# Nanobody substitutions at the helical surface of a DUF4398 protein

The target is a DUF4398 domain-containing protein from a Planctomycetota bacterium, and the sequence used may cover only one domain. The binding site is a mostly helical surface with an adjoining C-terminal loop, and it mixes charged, polar and hydrophobic side chains. The binder is a 126-residue nanobody (VHH).

Target sequence: MRLGLYVTVMVWLGTAITVGCGGGERRSRSKSSRWKRLQREAQEYCKKGDRSLRTALRLKEERGQTAADPYFRDAREYFQRALGIYEELNRRFPGKFRPMIKEIQDRLYTITKESGFSG

Starting nanobody: EVQLVESGGGLVQAGDSLRLSCTASGRNFRIIIAAWFRQAPGKEREFVSVIQLNDGRTDYADSVRGRFSISADSAKNTVYLQMNSLKPEDTAVYYCAVYVLRPSLDDDGPIVKQHWGQGTQVTVSS

Backbone model:
């Protein structure tokens, strides 16, 4: 019963998401929906970038540069992807994403200082 | 495609100055961050200096702070490293590195990529 209820809830959520993004939704997908998806993707890349950067800075202090390098590389890639998306969003909605662009540039600046473009 | 060319290296004596240049060529790009790195024989590549072009903010490795100065001329797509009071321990191959923003045709929008120059040798003799 509990497993069946869980499966039913997951099927409902999965079906709604699939229908919203799948074949039934392609005819009605709005430009607003696309821009919201891109914004969510950029936010997710920023969160991953921040986690990786925090780990890299901690490991550099505790264990040195070699231990930190993989995390600096990951953070750099995440922020490069987020920046590309926010620049596209800012081209469509001028000025609205300028604060996020500045924050990501600040993070890339920090990575440059702390990692030396290792990757 | 963006290409970087460093110049200005050479053989000098301790106490001398040199100015390195890094010029980016290509179309439809903007440099957002530029940096200098160096690699001495048998050593790992190390950070020297960085500039953020949107606000002009700079930083330096402790070993060069007060002796080296980074600057940029956005109109010429050129980044400079002024190196004063050179020491034998400054002997290295110096590399320019940049983050470049380029237009993109895909759904992700503009592409942000890092680029490296091929390096220029600086040799400081006693």
């Amino acid at each position: 019963m509990r497993l069946g209820l869980y499966v039913t809830v997951m099927v409902w959520l999965g079906t709604a998401i699939t229908v919203g993004c799948g074949g039934g939704e392609r005819r009605s997908r709005s430009k607003s929906s696309r821009w919201k998806r891109l914004q969510r993707e950029a936010q997710e890349y920023c969160k991953k970038g921040d986690r990786s950067l925090r780990t890299a800075l901690r490991l550099k202090e505790e264990r040195g540069q070699t231990a930190a390098d993989p995390y600096f590389r990951d953070a750099r890639e995440y922020f490069q992807r987020a920046l590309g998306i926010y620049e596209e969003l800012n081209r469509r909605f001028p000025g609205k994403f300028r604060p996020m662009i500045k924050e990501i540039q600040d993070r890339l600046y920090t990575i440059t200082k702390e990692s030396g473009f290792s990757g | 495609e963006v290409q970087l060319v460093e110049s200005g290296g050479g053989l000098v004596q301790a106490g001398d100055s040199l100015r390195l240049s890094c010029t980016a060529s290509g179309r439809n790009f903007r440099i957002i961050i530029a940096a200098w790195f160096r690699q001495a024989p048998g050593k790992e590549r190390e950070f020297v200096s960085v500039i953020q072009l949107n606000d002009g903010r700079t930083d330096y490795a402790d070993s060069v702070r007060g002796r080296f100065s980074i600057s940029a001329d956005s109109a010429k797509n050129t980044v400079y490293l002024q190196m004063n009071s050179l020491k034998p321990e400054d002997t290295a191959v110096y590399y320019c590195a940049v983050y470049v923003l380029r237009p993109s045709l895909d759904d992700d929008g503009p592409i942000v990529k890092q680029h490296w120059g091929q390096g220029t040798q600086v040799t400081v003799s006693s």

All structures and outcomes here are computed, and none has been checked by experiment. Residues are numbered sequentially along each chain, not by an antibody scheme. Each mutant carries one substitution in the nanobody and is compared with the baseline, the best design up to that point.

## 1. Q52R

Replacing Q52 in CDR2 with arginine has a negative predicted effect. The glutamine rests against target Q105 and Y109 and hydrogen bonds to target D106. Arginine keeps the Y109 contact and forms a salt bridge with D106, but loses Q105. Farther away, the salt bridge between binder D107 and target R34 disappears. Binder R57 already pairs with D106, so a second positive charge may add too little to offset the lost packing. The substitution is dropped.

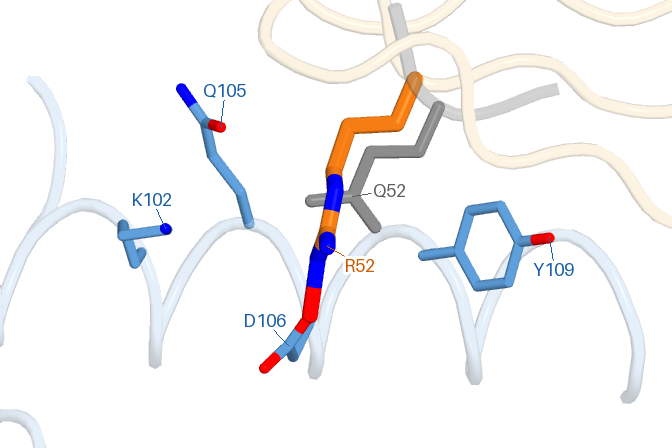
Q52R near target K102, Q105, D106 and Y109, with the old side chain in gray, the new one in orange and target residues in blue. The close-ups each come from a single predicted structure, whose polar contacts are dashed; a bond that most other predictions lack is treated as absent in the text.

## 2. V50L

With leucine at CDR2 position 50, the modelled interface deteriorates sharply. Valine fits against target Y109, T112 and K113, whereas leucine retains only Y109 and T112. Its neighbours also rearrange: binder I33 moves from target Y109 to Q105, binder Q52 loses Q105, and binder T58 loses its backbone hydrogen bond to Y109, although binder D59 gains contacts with that tyrosine. The longer side chain probably disturbs a close fit against the helix, and V50 stays.

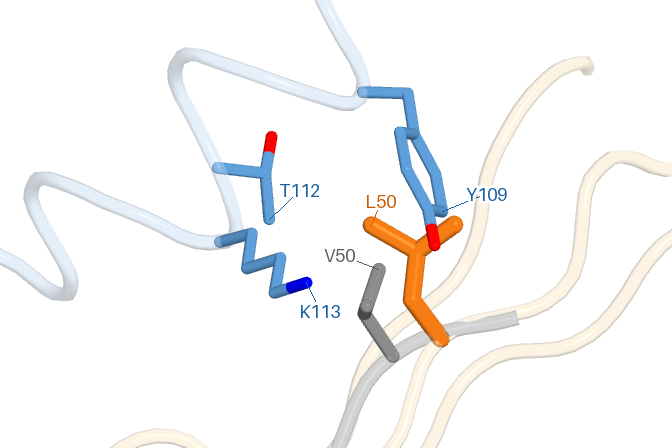
V50L beside target Y109, T112 and K113.

## 3. V50W

Tryptophan at the same position is expected to hurt. It reaches target L108 as well as Y109 and T112, but gives up K113. Binder I33 is displaced from target L108 and Y109, and binder Q52 loses its hydrogen bond to target D106. New contacts from binder I32, I33 and F47 may partly compensate, since tryptophan costs less than leucine despite its bulk. Both replacements lose the K113 contact and separate I33 from Y109, which suggests that the compact valine, which is retained, suits this space best.

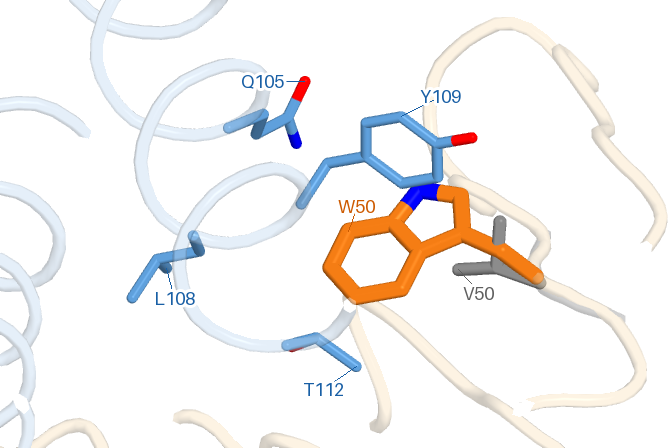
V50W with target Q105, L108, Y109 and T112, the old binder laid onto the new pose.

## 4. Q52L

The Q52L mutant is predicted to perform about as well as the baseline. Leucine preserves the packing against target Q105 and Y109 but cannot hydrogen bond to D106. Together with Q52R, this suggests that packing matters more here than a polar link to D106. The salt bridge from binder D107 to target R34 is lost again, so its loss is unlikely to explain the arginine result. Q52 remains.

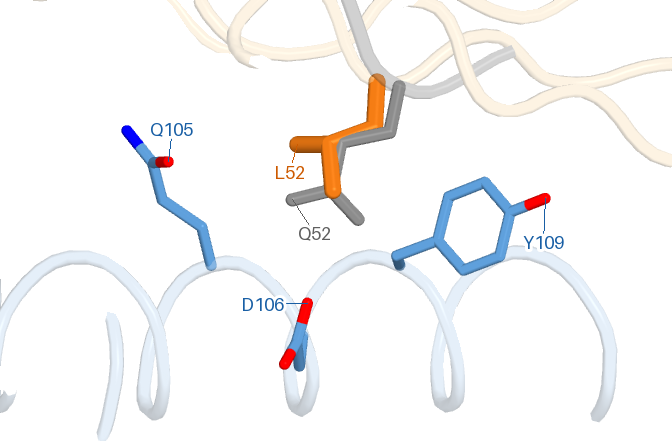
Q52L alongside target Q105, D106 and Y109.

## 5. Y99E

When glutamate replaces Y99 in CDR3, the modelled interface improves. The tyrosine hydrogen bonds to target R76 and lies against R76, Q80, L108 and F117. Glutamate trades that broad packing for a salt bridge with R76 and a hydrogen bond to Q80, while binder Q114 now touches and hydrogen bonds to R76.

The gain comes despite the loss of binder F37's contact with target F117, binder V112's backbone hydrogen bond to Q80 and binder D107's salt bridge with R34. A carboxylate plausibly suits the polar R76 and Q80 patch better than an aromatic ring does. The Y99E mutant becomes the baseline.

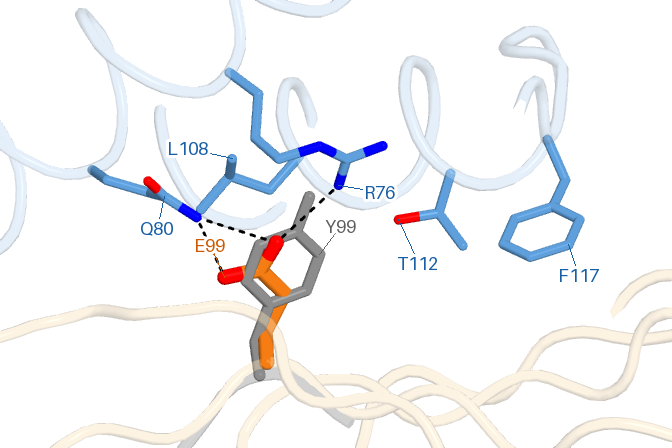
Y99E among target R76, Q80, L108, T112 and F117.

## 6. E99D

Shortening the new glutamate to aspartate is expected to hurt. Aspartate makes the same salt bridge with target R76 and hydrogen bond to Q80, but binder P110 loses contact with target E87 and binder Q114 loses its hydrogen bond to R76. With one methylene fewer, the side chain may reach its partners only at some cost to the placement of CDR3. E99 is kept.

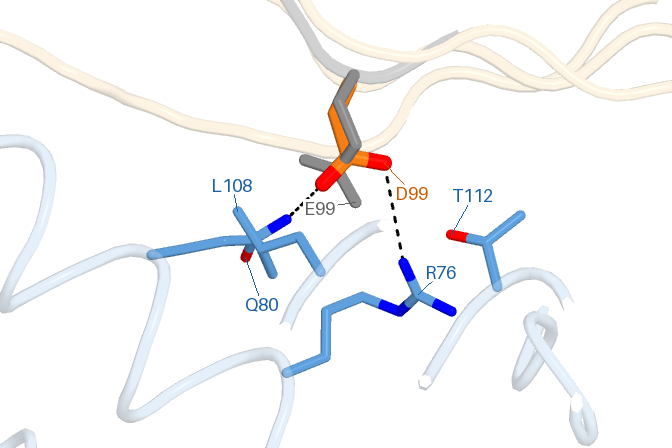
E99D with target R76, Q80, L108 and T112.

## 7. D55E

Lengthening D55 in CDR2 to glutamate leaves the predicted interface quality essentially unchanged. Either acid forms a salt bridge with target K102 while sitting near the like charge of target D106, so the balance of attraction and repulsion is probably similar. The hydrogen bond from binder Q114 to target R76 is lost without evident cost. The baseline keeps D55.

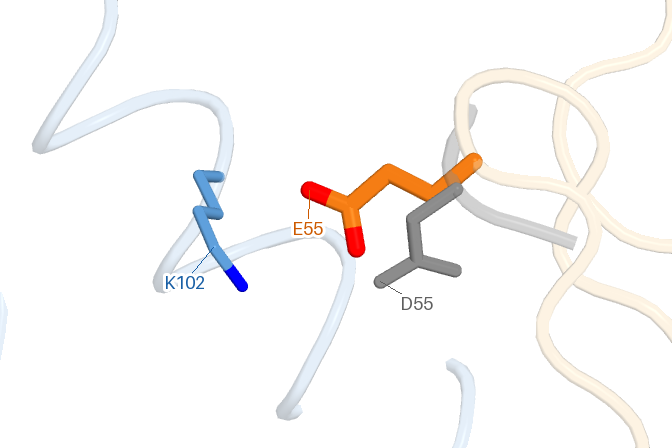
D55E next to target K102.

## 8. Q114L

For Q114L, near the end of CDR3, the predicted effect is positive. Glutamine touches target R76 and hydrogen bonds to it. Leucine gives up the hydrogen bond but contacts both R76 and target F117. Binder F37 regains F117 as binder R45 loses it, and binder E99 settles against target Q80, though it no longer shows a salt bridge with R76.

A nonpolar side chain probably suits the space between the phenylalanine ring and the aliphatic stem of the arginine. Q114L joins Y99E in the baseline.

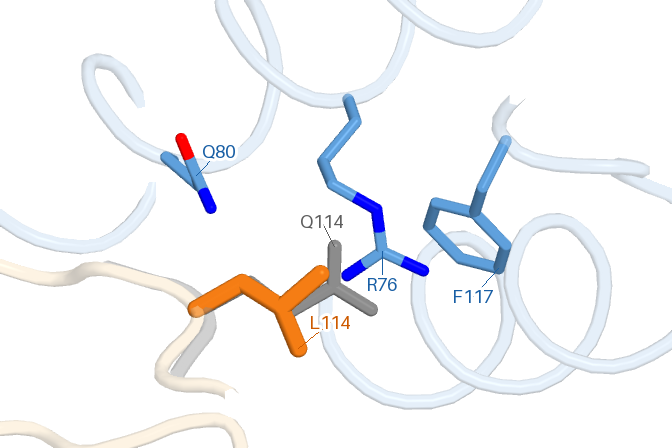
Q114L near target R76, Q80 and F117.

## 9. E99D with L114 present

When E99D is repeated on this baseline, the modelled interface again deteriorates. Glutamate here both hydrogen bonds to target Q80 and lies against it. Aspartate keeps the hydrogen bond and forms a salt bridge with target R76, but loses the Q80 packing. Aspartate thus falls short in both backgrounds despite pairing with R76, which suggests that reach matters as well as charge. E99 stays.

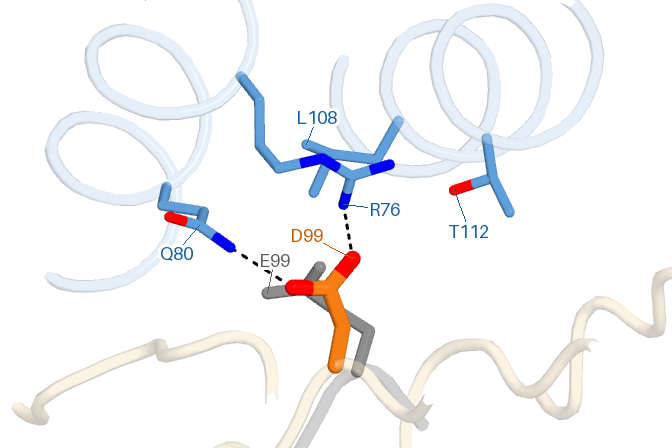
E99D in the L114 background, with target R76, Q80, L108 and T112.

## 10. D107E

The D107E substitution in CDR3 has a neutral predicted effect. In the baseline, the aspartate only grazes target R34, and the longer glutamate finds no stable partner on the target. The position appears peripheral, and the substitution is not adopted.

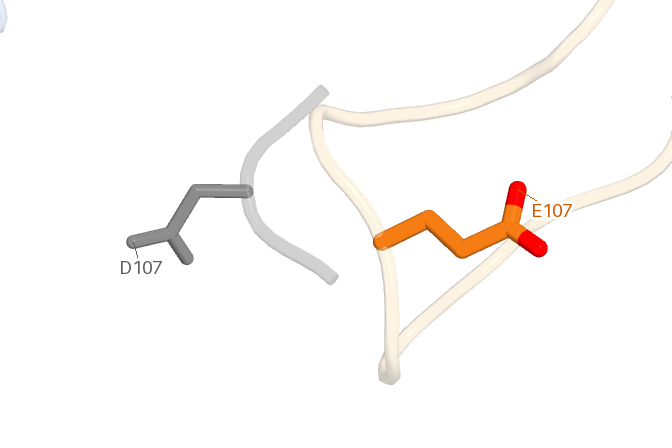
D107E, with the old binder laid onto the new pose and no target residue close enough to be drawn.

## 11. R57Q

Exchanging R57 in CDR2 for glutamine is expected neither to help nor to hurt. Arginine lies against target Y109 and forms a salt bridge with target D106, but also sits near the positive charge of target K102. Glutamine keeps only the Y109 contact. Removing an attraction and a repulsion together may roughly cancel out. R57 is retained.

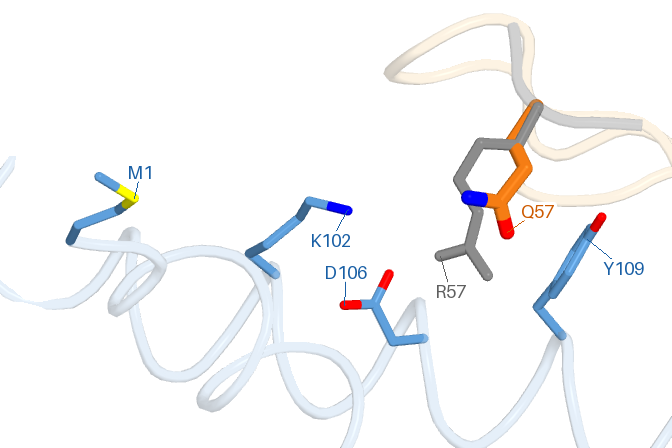
R57Q with target K102, D106 and Y109.

## 12. D107N

With asparagine at position 107, the modelled interface holds steady. The aspartate's marginal contact with target R34 gives way to a backbone hydrogen bond with the same residue. Neither a longer acid nor a neutral amide makes a difference, which supports a minor role for this side chain. D107 stays.

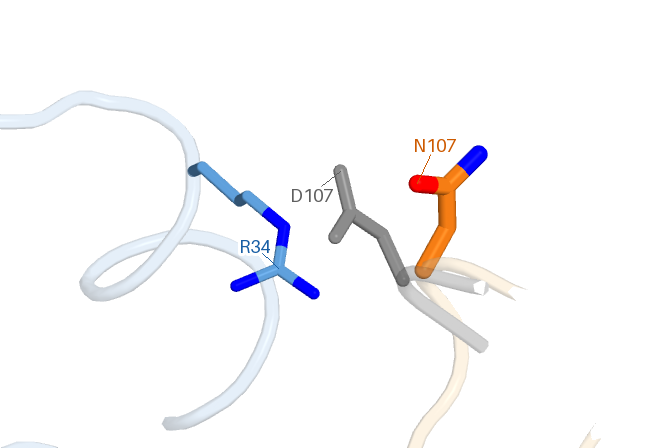
D107N beside target R34.

## 13. A35E

Introducing glutamate at A35 in CDR1 has a strongly negative predicted effect. The alanine makes only slight contact with target T112. The mutant yields no reliable binding pose, so its contacts cannot be interpreted. One possibility is that a larger, charged side chain cannot be accommodated so near the hydrophobic contacts of binder F37 and V50. The substitution is discarded.

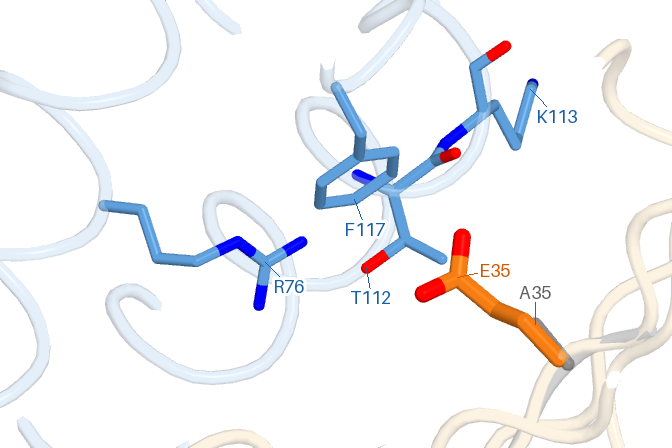
A35E laid onto the earlier design's pose, with target R76, T112, K113 and F117.

## 14. D55G

Removing the side chain of D55 makes little predicted difference. Glycine has no persistent target contact, so both the salt bridge with target K102 and the repulsion from target D106 vanish. Binder R57 is also no longer close to K102, and binder D59 gains a backbone hydrogen bond to target Y109. These changes may offset one another, and D55 remains.

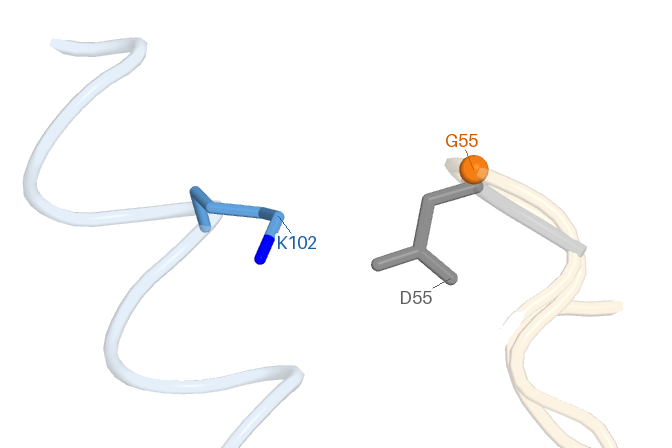
D55G near target K102.

## 15. R30E

Reversing the charge of R30 in CDR1 leaves the modelled interface about as good as the baseline. Arginine forms a salt bridge with target E87, whereas glutamate makes no lasting contact. The pair probably contributes little, as is common for salt bridges exposed to solvent. The substitution is not carried forward.

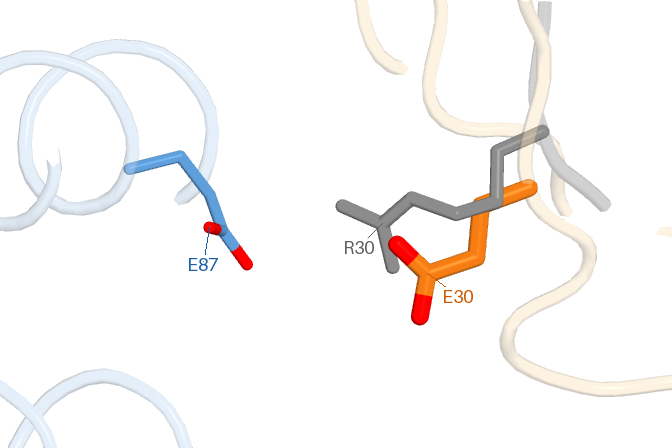
R30E with target E87.

## The best design

The best design combines Y99E and Q114L. Its interface is predicted with confidence and is computed to be far better than that of the starting nanobody.

Final nanobody: EVQLVESGGGLVQAGDSLRLSCTASGRNFRIIIAAWFRQAPGKEREFVSVIQLNDGRTDYADSVRGRFSISADSAKNTVYLQMNSLKPEDTAVYYCAVEVLRPSLDDDGPIVKLHWGQGTQVTVSS

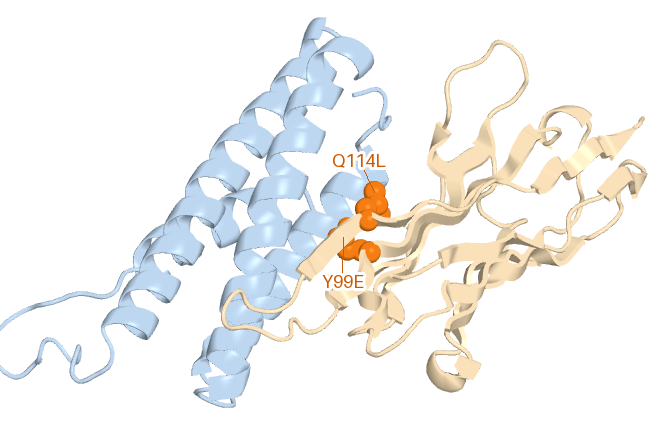
The whole final complex, with the target in pale blue, the binder in pale orange and the side chains that differ from the start as orange spheres.

## What this target wants from a binder

The predictions favor close packing along the target helix that carries Q105, L108, Y109, T112 and K113. Binder position 50 does best with a compact valine, and position 52 accepts glutamine or leucine, both of which contact Q105 and Y109. Binder I33, F47 and D59 also engage this helix, although they are not varied here.

Around target R76, Q80 and F117, the predictions favor glutamate at binder position 99, long enough to lie against Q80 while hydrogen bonding to it. They also favor a nonpolar leucine at 114, which joins binder F37 and W116 around F117.

The substitutions expected to hurt are leucine or tryptophan at 50, glutamate at 35, arginine at 52 and aspartate at 99. Charges at binder positions 30, 55, 57 and 107 can be altered individually with little predicted effect, so the fit of a side chain appears to be a better guide on this surface than the presence of a salt bridge.